Biochemist: The target is a DUF6884 domain-containing protein from unclassified Theionarchaea, or possibly one domain of it: MVKDMSQYLLIIGCSQKKDPSQTLMKALNRYNGVNFKVIKKFKRERKLPENLDIVIISAKYGFLKLDEYIDDYDLRMTKKRAQELHPAILNELEELISNNTYKEIFINLGKDYLPAIEGFEKYVTCPVLYAQGRIGEKLRDMKKWIIRISLFSENQKTLTDLVLQNSG

The starting design is an 80-residue minibinder: HEEEAVKKLLERLIESAKFYIKFFEEDDIKSPEAKKLLAELKIRLEKMKNSLGSSPEEKRKRMERAIMTLFRLAEVFMKE

Predicted structure:
């Protein structure tokens, strides 16, 4: 069964900066790093595409989706920890990718996170793009990628809505 | 009613164009083609704003032109 609505995948690392609340909260709201601030802003502005899946590589939890509830924690990602999480994360990525026909995958991960996804590209047939450069440049690359998808998606919907209004 | 529905779509597209113009200005785009398309989008925005009192057909025309500029901008921006 092909899901035409999930055509893009973004993989990001967690952040050290977190909301300190002692209750469980959604991962998107727990993390306060710059990537998450951008994603929250795009969501508030209705510029986060509905056909975009977002996966977080968490030092504590491994593979996370934005809506999963997590606690506050203090564990920094290291290459060793990423290697420990690797088998579980690969299994989750394989399942996710086999259940979706992605057109593009974008990786925004620091060096210490990369071992967690090593080898995942064998499961994909689409382009895989990696954010380049220093943290600010990586953020810009990610923003550009998301905004392109949102802009295309939104304009296609507006054209469809115009046709429907003209039809009657 | 068709007139009200088209006006609502136009108002939504105006706000979206404002968002993208601000985003691209803050992102310091470098490509000459992208800069040209951004300037074109600003003109499309003003023409859409000036059509709020116009016929549904004029609104559609202005919207379609803006949408085409936005599609072109999306394509060029990623190749930067």
């Amino acid at each position: 069964m092909v899901k035409d609505m999930s055509q893009y995948l973004l993989i990001i690392g967690c952040s050290q900066k977190k909301d300190p609340s002692q209750t469980l909260m959604k991962a998107l709201n727990r993390y306060n790093g710059v990537n998450f601030k951008v994603i929250k802003k795009f969501k508030r502005e209705r510029k986060l595409p509905e056909n975009l899946d977002i996966v977080i590589i968490s030092a504590k939890y491994g593979f996370l989706k934005l809506d999963e509830y997590i606690d506050d924690y203090d564990l920094r990602m290291t290459k060793k920890r990423a290697q420990e999480l690797h088998p579980a994360i690969l299994n989750e990525l394989e399942e996710l990718i086999s259940n979706n026909t992605y057109k593009e995958i974008f990786i925004n991960l620091g060096k210490d996170y990369l071992p967690a996804i090593e080898g995942f590209e064998k499961y994909v047939t689409c382009p895989v793009l990696y954010a380049q450069g220093r943290i600010g440049e990586k953020l810009r690359d990610m923003k550009k990628w998301i905004i392109r998808i949102s802009l295309f998606s939104e304009n296609q919907k507006t054209l469809t809505d115009l046709v429907l209004q003209n039809s009657g | 009613h068709e007139e009200e529905a088209v006006k609502k779509l136009l108002e939504r597209l105006i706000e979206s164009a404002k968002f993208y113009i601000k985003f691209f200005e803050e992102d310091d785009i470098k490509s000459p083609e992208a800069k040209k398309l951004l300037a074109e989008l600003k003109i499309r925005l003003e023409k859409m704003k000036n059509s709020l009192g116009s016929s549904p057909e004029e609104k559609r025309k202005r919207m379609e032109r803006a949408i085409m500029t936005l599609f072109r901008l999306a394509e060029v921006f990623m190749k930067e």

Where do they meet?

Structural biologist: Binder helices 1 and 3 lie against a mostly helical stretch of the target, R140 to N166, and a neighboring patch including the target's F42, E45 and K47. Every structure and binding outcome here is computed, with nothing measured. Replacements are always in the binder.

Biochemist: Binder Y20 rests against target K47, I147 and L151, and hydrogen-bonds to E154 and the L151 backbone. Does Y20I gain or lose affinity?

Structural biologist: It loses a great deal of predicted affinity, and no reliable complex emerges. Isoleucine has neither the ring nor the hydroxyl, so it probably gives up packing and hydrogen bonds together.

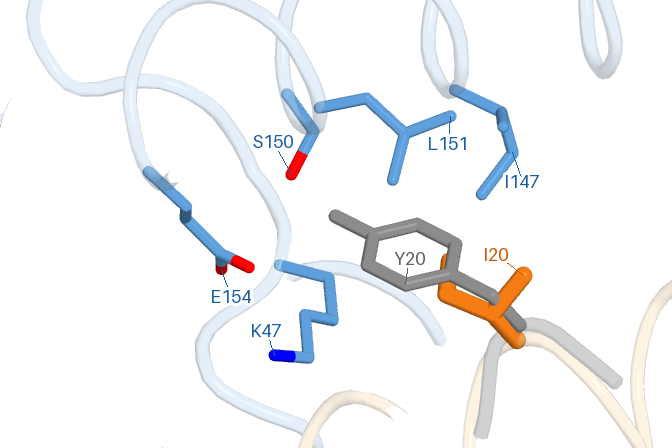
Y20I near target K47, I147, L151 and E154, with the old side chain gray, the new one orange and target residues blue. Throughout, dashed lines are the polar contacts of just the one model drawn; the text counts only contacts that most of the models share.

Biochemist: Binder F23 touches target F42, K143 and I147; L70 touches L151 and N155; M78 touches K144, W145 and R148. Is the target bound less tightly after F23M+L70W+M78D?

Structural biologist: Yes, less tightly in the prediction, with no dependable placement of the binder. Tryptophan may crowd the interface, or aspartate may suit a packing position poorly, but the three effects can't be separated.

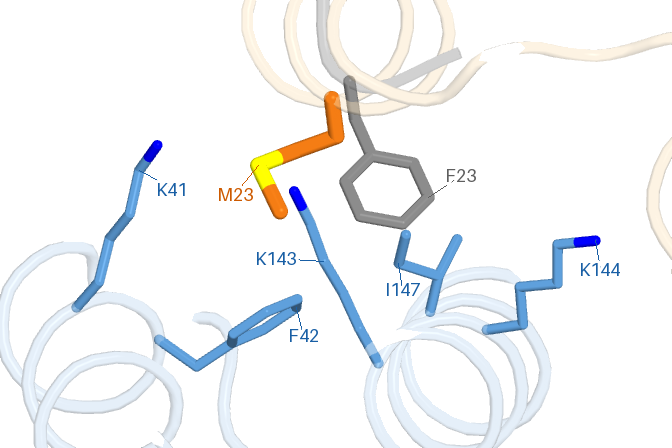
F23M beside target F42, K143 and I147.

Biochemist: Binder Y20 has those two hydrogen bonds, and M63 lies against target L162. Is Y20F+M63F worse at binding than the starting design?

Structural biologist: Yes, it is predicted to be far worse, and its pose is uncertain. The missing hydroxyl and the bulkier residue at 63 are both suspects.

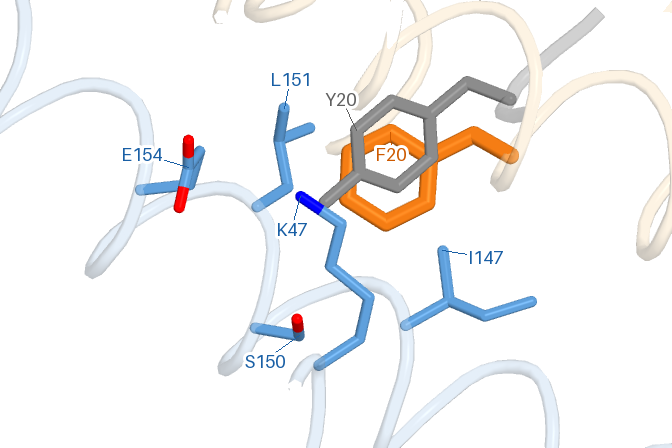
Y20F near target K47, I147, L151 and E154.

Biochemist: Binder L9 sits against target D161 and L162. Is L9I bad news for binding?

Structural biologist: No, good news: predicted binding rises, and this becomes the working design. I9 touches the same residues, so the contacts don't explain the gain. Its different branching may simply fit better.

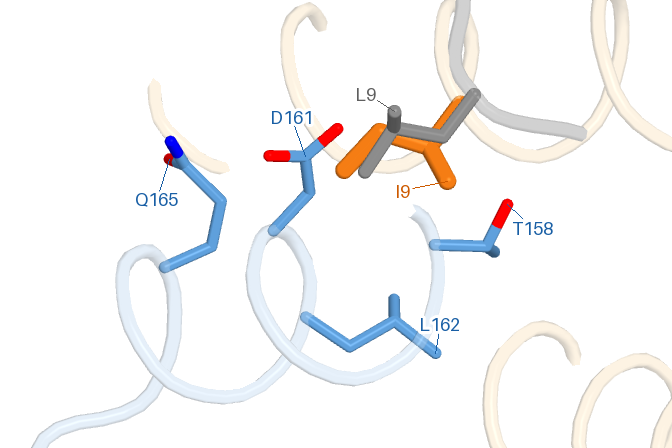
L9I beside target D161 and L162.

Biochemist: Binder F19 leans on target E45, K47 and I147, and L70 on L151 and N155. Would you call F19M+L70A a stronger or weaker binder?

Structural biologist: Weaker, as modelled. M19 keeps only K47, and A70 hardly reaches its partners. A salt bridge forms between binder E26 and target K41, while one between binder E80 and target K144 disappears. Thinner packing at both replaced positions is the likely cost.

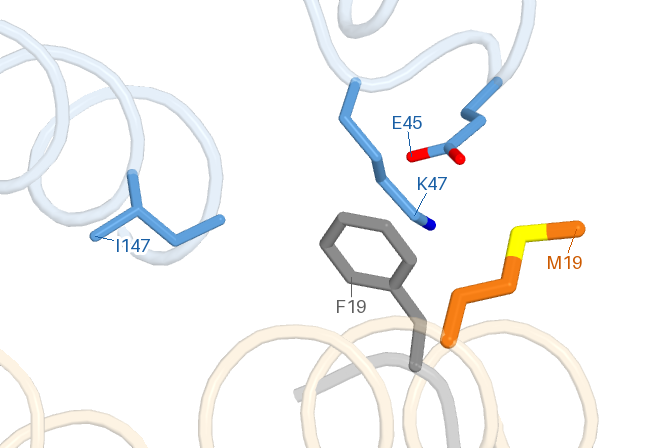
F19M near target E45, K47 and I147.

Biochemist: Binder L13 grazes target N155, F19 touches the same trio, F23 meets K143 and I147, and K30 has no lasting partner. With L13M+F19Y+F23L+K30R, does binding remain the same?

Structural biologist: No, it is predicted to increase, and all four enter the working design. Y19 hydrogen-bonds to target E45, L23 keeps I147, M13 still grazes N155, and R30 lies against R140 despite their like charges. Binder D27 gains a salt bridge to target K143, though Y20 loses some packing. The new polar bonds may help, but no replacement can be credited separately.

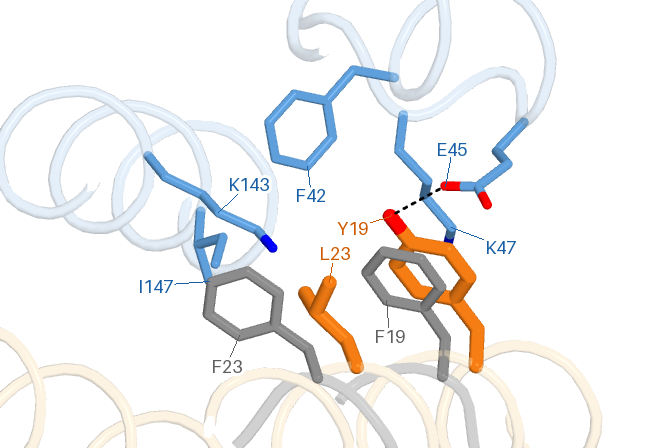
F19Y+F23L among target F42, E45, K47, K143 and I147.

Biochemist: Binder Y20 now touches target L151 and hydrogen-bonds to its backbone and to E154. Does Y20F alone gain or lose affinity?

Structural biologist: It loses predicted affinity. F20 still rests on L151, but both hydrogen bonds vanish. Only the hydroxyl differs, which suggests that it matters here, consistent with both earlier steps that replaced Y20.

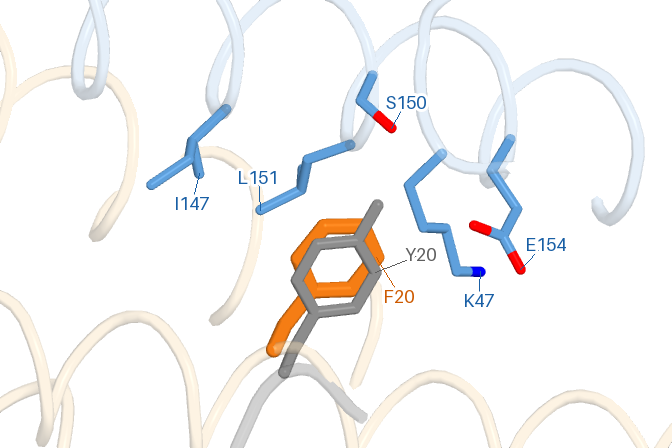
Y20F beside target L151 and E154.

Biochemist: Binder Y19 contacts target E45 and K47, L23 touches I147, D28 brushes R140, and R60 meets N166. Is the target bound less tightly after Y19V+L23E+D28E+R60M?

Structural biologist: Yes, far less tightly by prediction, with no trustworthy pose. Valine can't supply the hydrogen bond to E45, and glutamate would put a charge against nonpolar I147. Either could hurt, though neither is isolated.

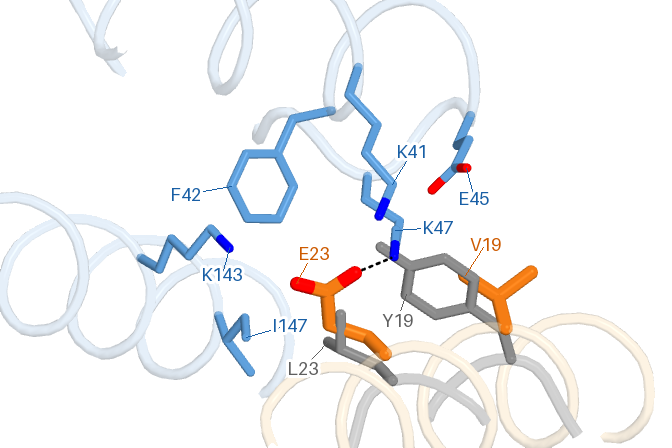
Y19V+L23E near target F42, E45, K47 and I147.

Biochemist: Binder R12 skims target D161, and E80 pairs with R140. I67 covers N155, T158 and L159, and F71 covers L151, F152, N155 and L159. Is R12F+I67V+F71L+E80W worse at binding than the working design?

Structural biologist: Yes, much worse in the prediction, and the binder can't be placed reliably. Two packing residues shrink and two charges disappear, so there are several plausible causes.

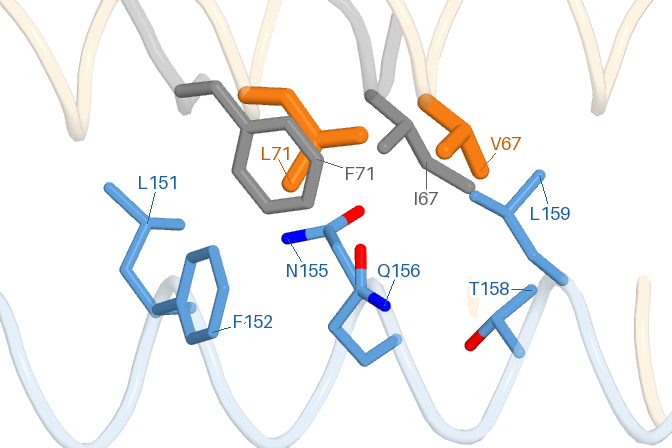
I67V+F71L facing target L151, F152, N155, T158 and L159.

Biochemist: Binder E57 has no regular target partner, and E64 only brushes target L159. Is E57S+E64Q bad news for binding?

Structural biologist: No, it's neutral news: predicted binding is about the same, and the working design stands. S57 stays out of contact and Q64 still brushes L159, so these charges seem to contribute little.

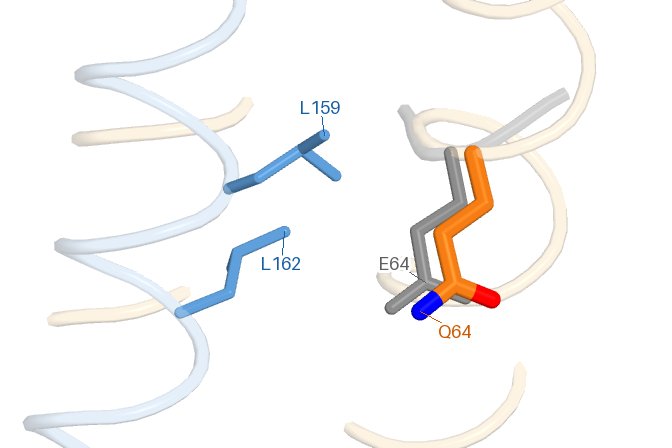
E64Q near target L159 and L162.

Biochemist: Binder F77 rests on target K144, and M78 on K144, W145 and R148. Would you call F77W+M78Q stronger or weaker?

Structural biologist: Neither; it is computed to be comparable, and isn't kept. W77 adds packing on target I147 and a backbone hydrogen bond with K144. Q78 hydrogen-bonds to R148 but leaves K144 and W145, and binder F24 loses I147 and L151. Gains and losses may cancel.

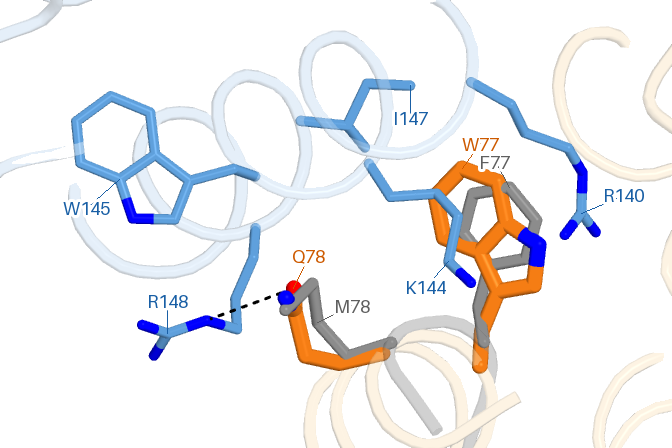
F77W+M78Q beside target K144, W145, I147 and R148.

Biochemist: Binder E2 grazes target Q165 and N166, and F77 still rests on K144. With E2R+F77W, does binding remain the same?

Structural biologist: No, it increases in the prediction, and both join the working design. W77 makes the same contacts as in the previous step, R2 lightly touches the target's C-terminal end, and binder D27 gains a salt bridge to target R140. The larger ring may pay off when M78 is retained, or R2 may be responsible.

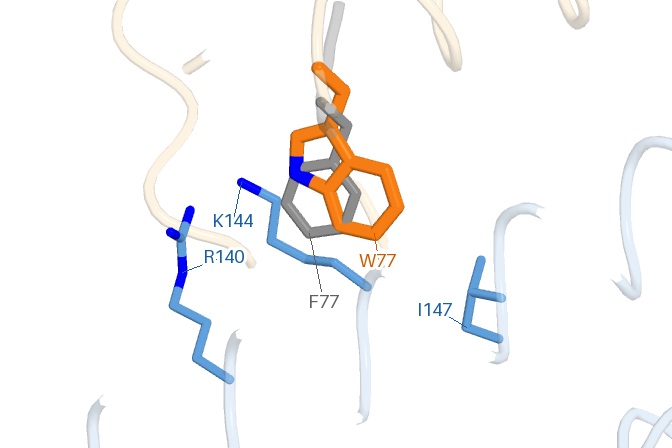
F77W near target R140, K144 and I147.

Biochemist: Binder R60 touches target L162 and N166, and M78 touches K144 and R148. Does R60I+M78L gain or lose affinity?

Structural biologist: Neither; predicted affinity is essentially unchanged, so the pair isn't adopted. I60 keeps L162 but not N166, and L78 keeps both partners. Nonpolar side chains seem adequate at both positions.

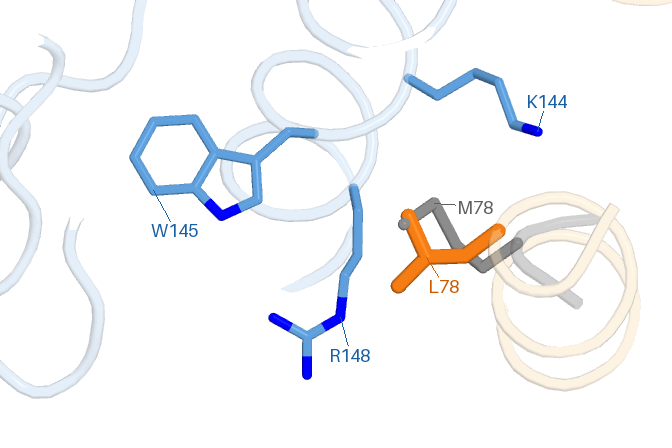
M78L beside target K144, W145 and R148.

Biochemist: Binder M13 skims target N155, Y19 touches K47 and hydrogen-bonds to E45, and R60 meets L162 and N166. Is the target bound less tightly after M13F+Y19W+R60I?

Structural biologist: No, more tightly as modelled, and this is the new working design. W19 keeps a hydrogen bond to target E45 and spans F42, K47 and I147. Binder S16 regains its hydrogen bond to K47, and Y20 its packing on I147. F13 still only skims N155, and I60 touches L162. The broad indole, with its NH donor, is a plausible contributor, though three residues change together.

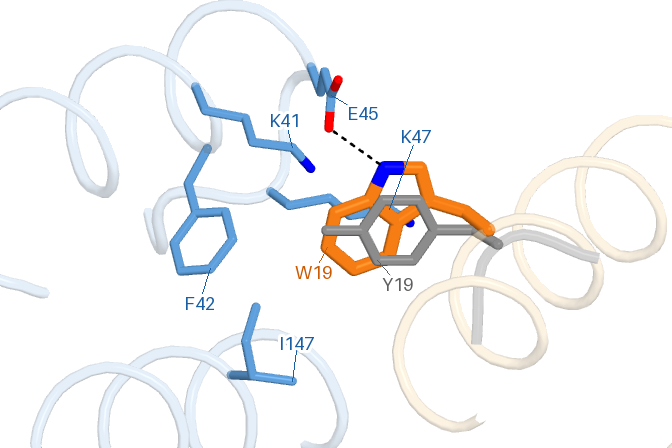
Y19W among target F42, E45, K47 and I147.

Biochemist: Binder F71 covers target L151, F152, N155 and L159. Is F71T worse at binding than the working design?

Structural biologist: Yes, it is predicted to be worse. T71 hydrogen-bonds to N155 but abandons the packing. One polar bond apparently can't substitute for a ring across this largely hydrophobic patch.

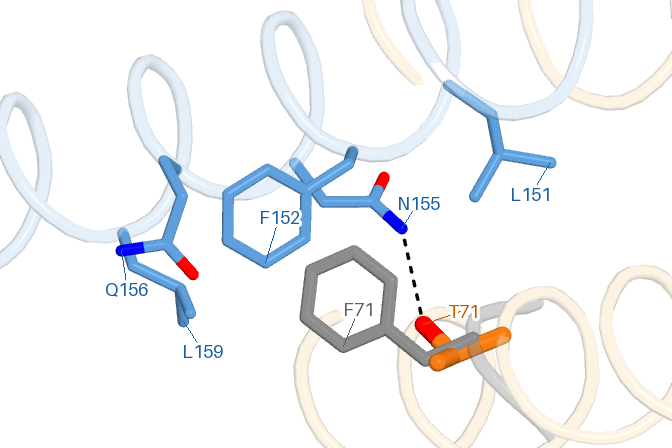
F71T facing target L151, F152, N155 and L159.

Biochemist: Binder L23 touches target I147, D27 forms salt bridges with R140 and K143, and M63 touches L162. Is L23F+D27E+M63I bad news for binding?

Structural biologist: Yes, predicted binding suffers. F23 adds target F42 and I63 keeps L162, but E27 pairs only with K143. Binder F71, A74 and W77 also lose some packing. The lost bridge or a shift of helix 3 may outweigh the new contacts.

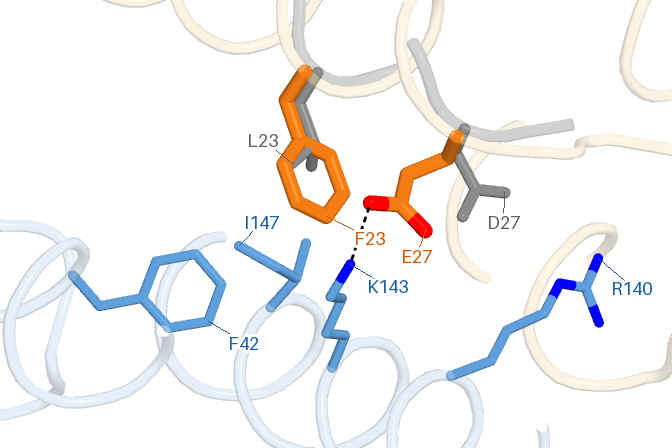
L23F+D27E near target F42, R140, K143 and I147.

Biochemist: The binder's own K47, in helix 2, has no persistent contact with the target. Would you call K47E stronger or weaker?

Structural biologist: Weaker, by prediction. E47 makes no lasting contact either, while binder F71 loses target L159 and I9 regains D161. The contacts offer no clear explanation; reversing the charge might affect the binder's fold or longer-range electrostatics.

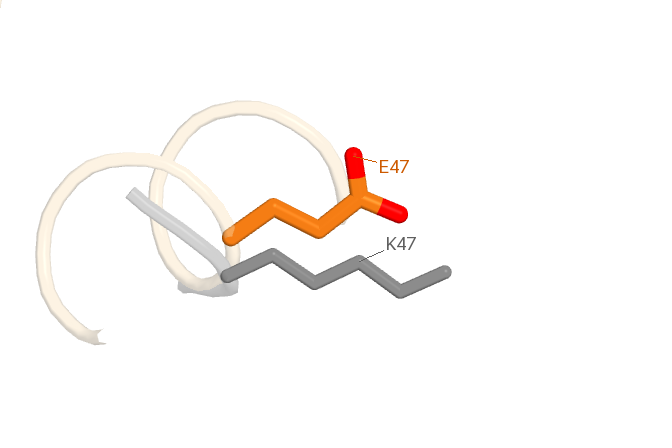
K47E on the binder, with no target residue close enough to draw.

Biochemist: Which design comes out best overall?

Structural biologist: The working design reached with M13F+Y19W+R60I: HREEAVKKILERFIESAKWYIKLFEEDDIRSPEAKKLLAELKIRLEKMKNSLGSSPEEKIKRMERAIMTLFRLAEVWMKE

Relative to the start, it carries E2R+L9I+L13F+F19W+F23L+K30R+R60I+F77W. It is predicted to bind far better, and its interface is modelled with confidence.

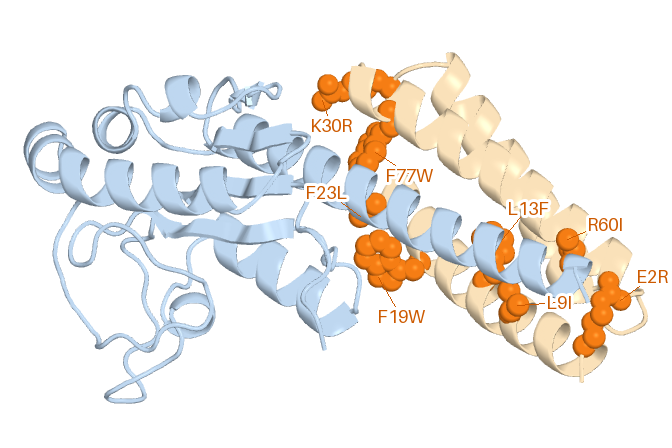
The final complex, with the target pale blue, the binder pale orange and side chains that differ from the start as orange spheres.

Biochemist: So what does this target want from a binder?

Structural biologist: The predictions favor aromatic packing combined with well-placed polar bonds. Single replacements give the clearest evidence: tyrosine at binder position 20, bonding to target E154 and the L151 backbone; phenylalanine at 71, over L151, F152 and L159; and isoleucine at 9, against L162.

Combined replacements point more tentatively to a large ring that can donate a hydrogen bond at 19, facing target E45, and to tryptophan at 77, against K144 and I147. The best design also uses nonpolar binder residues L23, I67, L70 and M78 for packing, and acidic D27 and E80 against the target's basic R140 and K143 patch.

The predictions argue against removing the hydroxyl at 20, putting a small polar residue at 71 or reversing the charge of binder K47. With less certainty, they also discourage shrinking 19, 67 or 70, or placing acids at packing positions 23 and 78.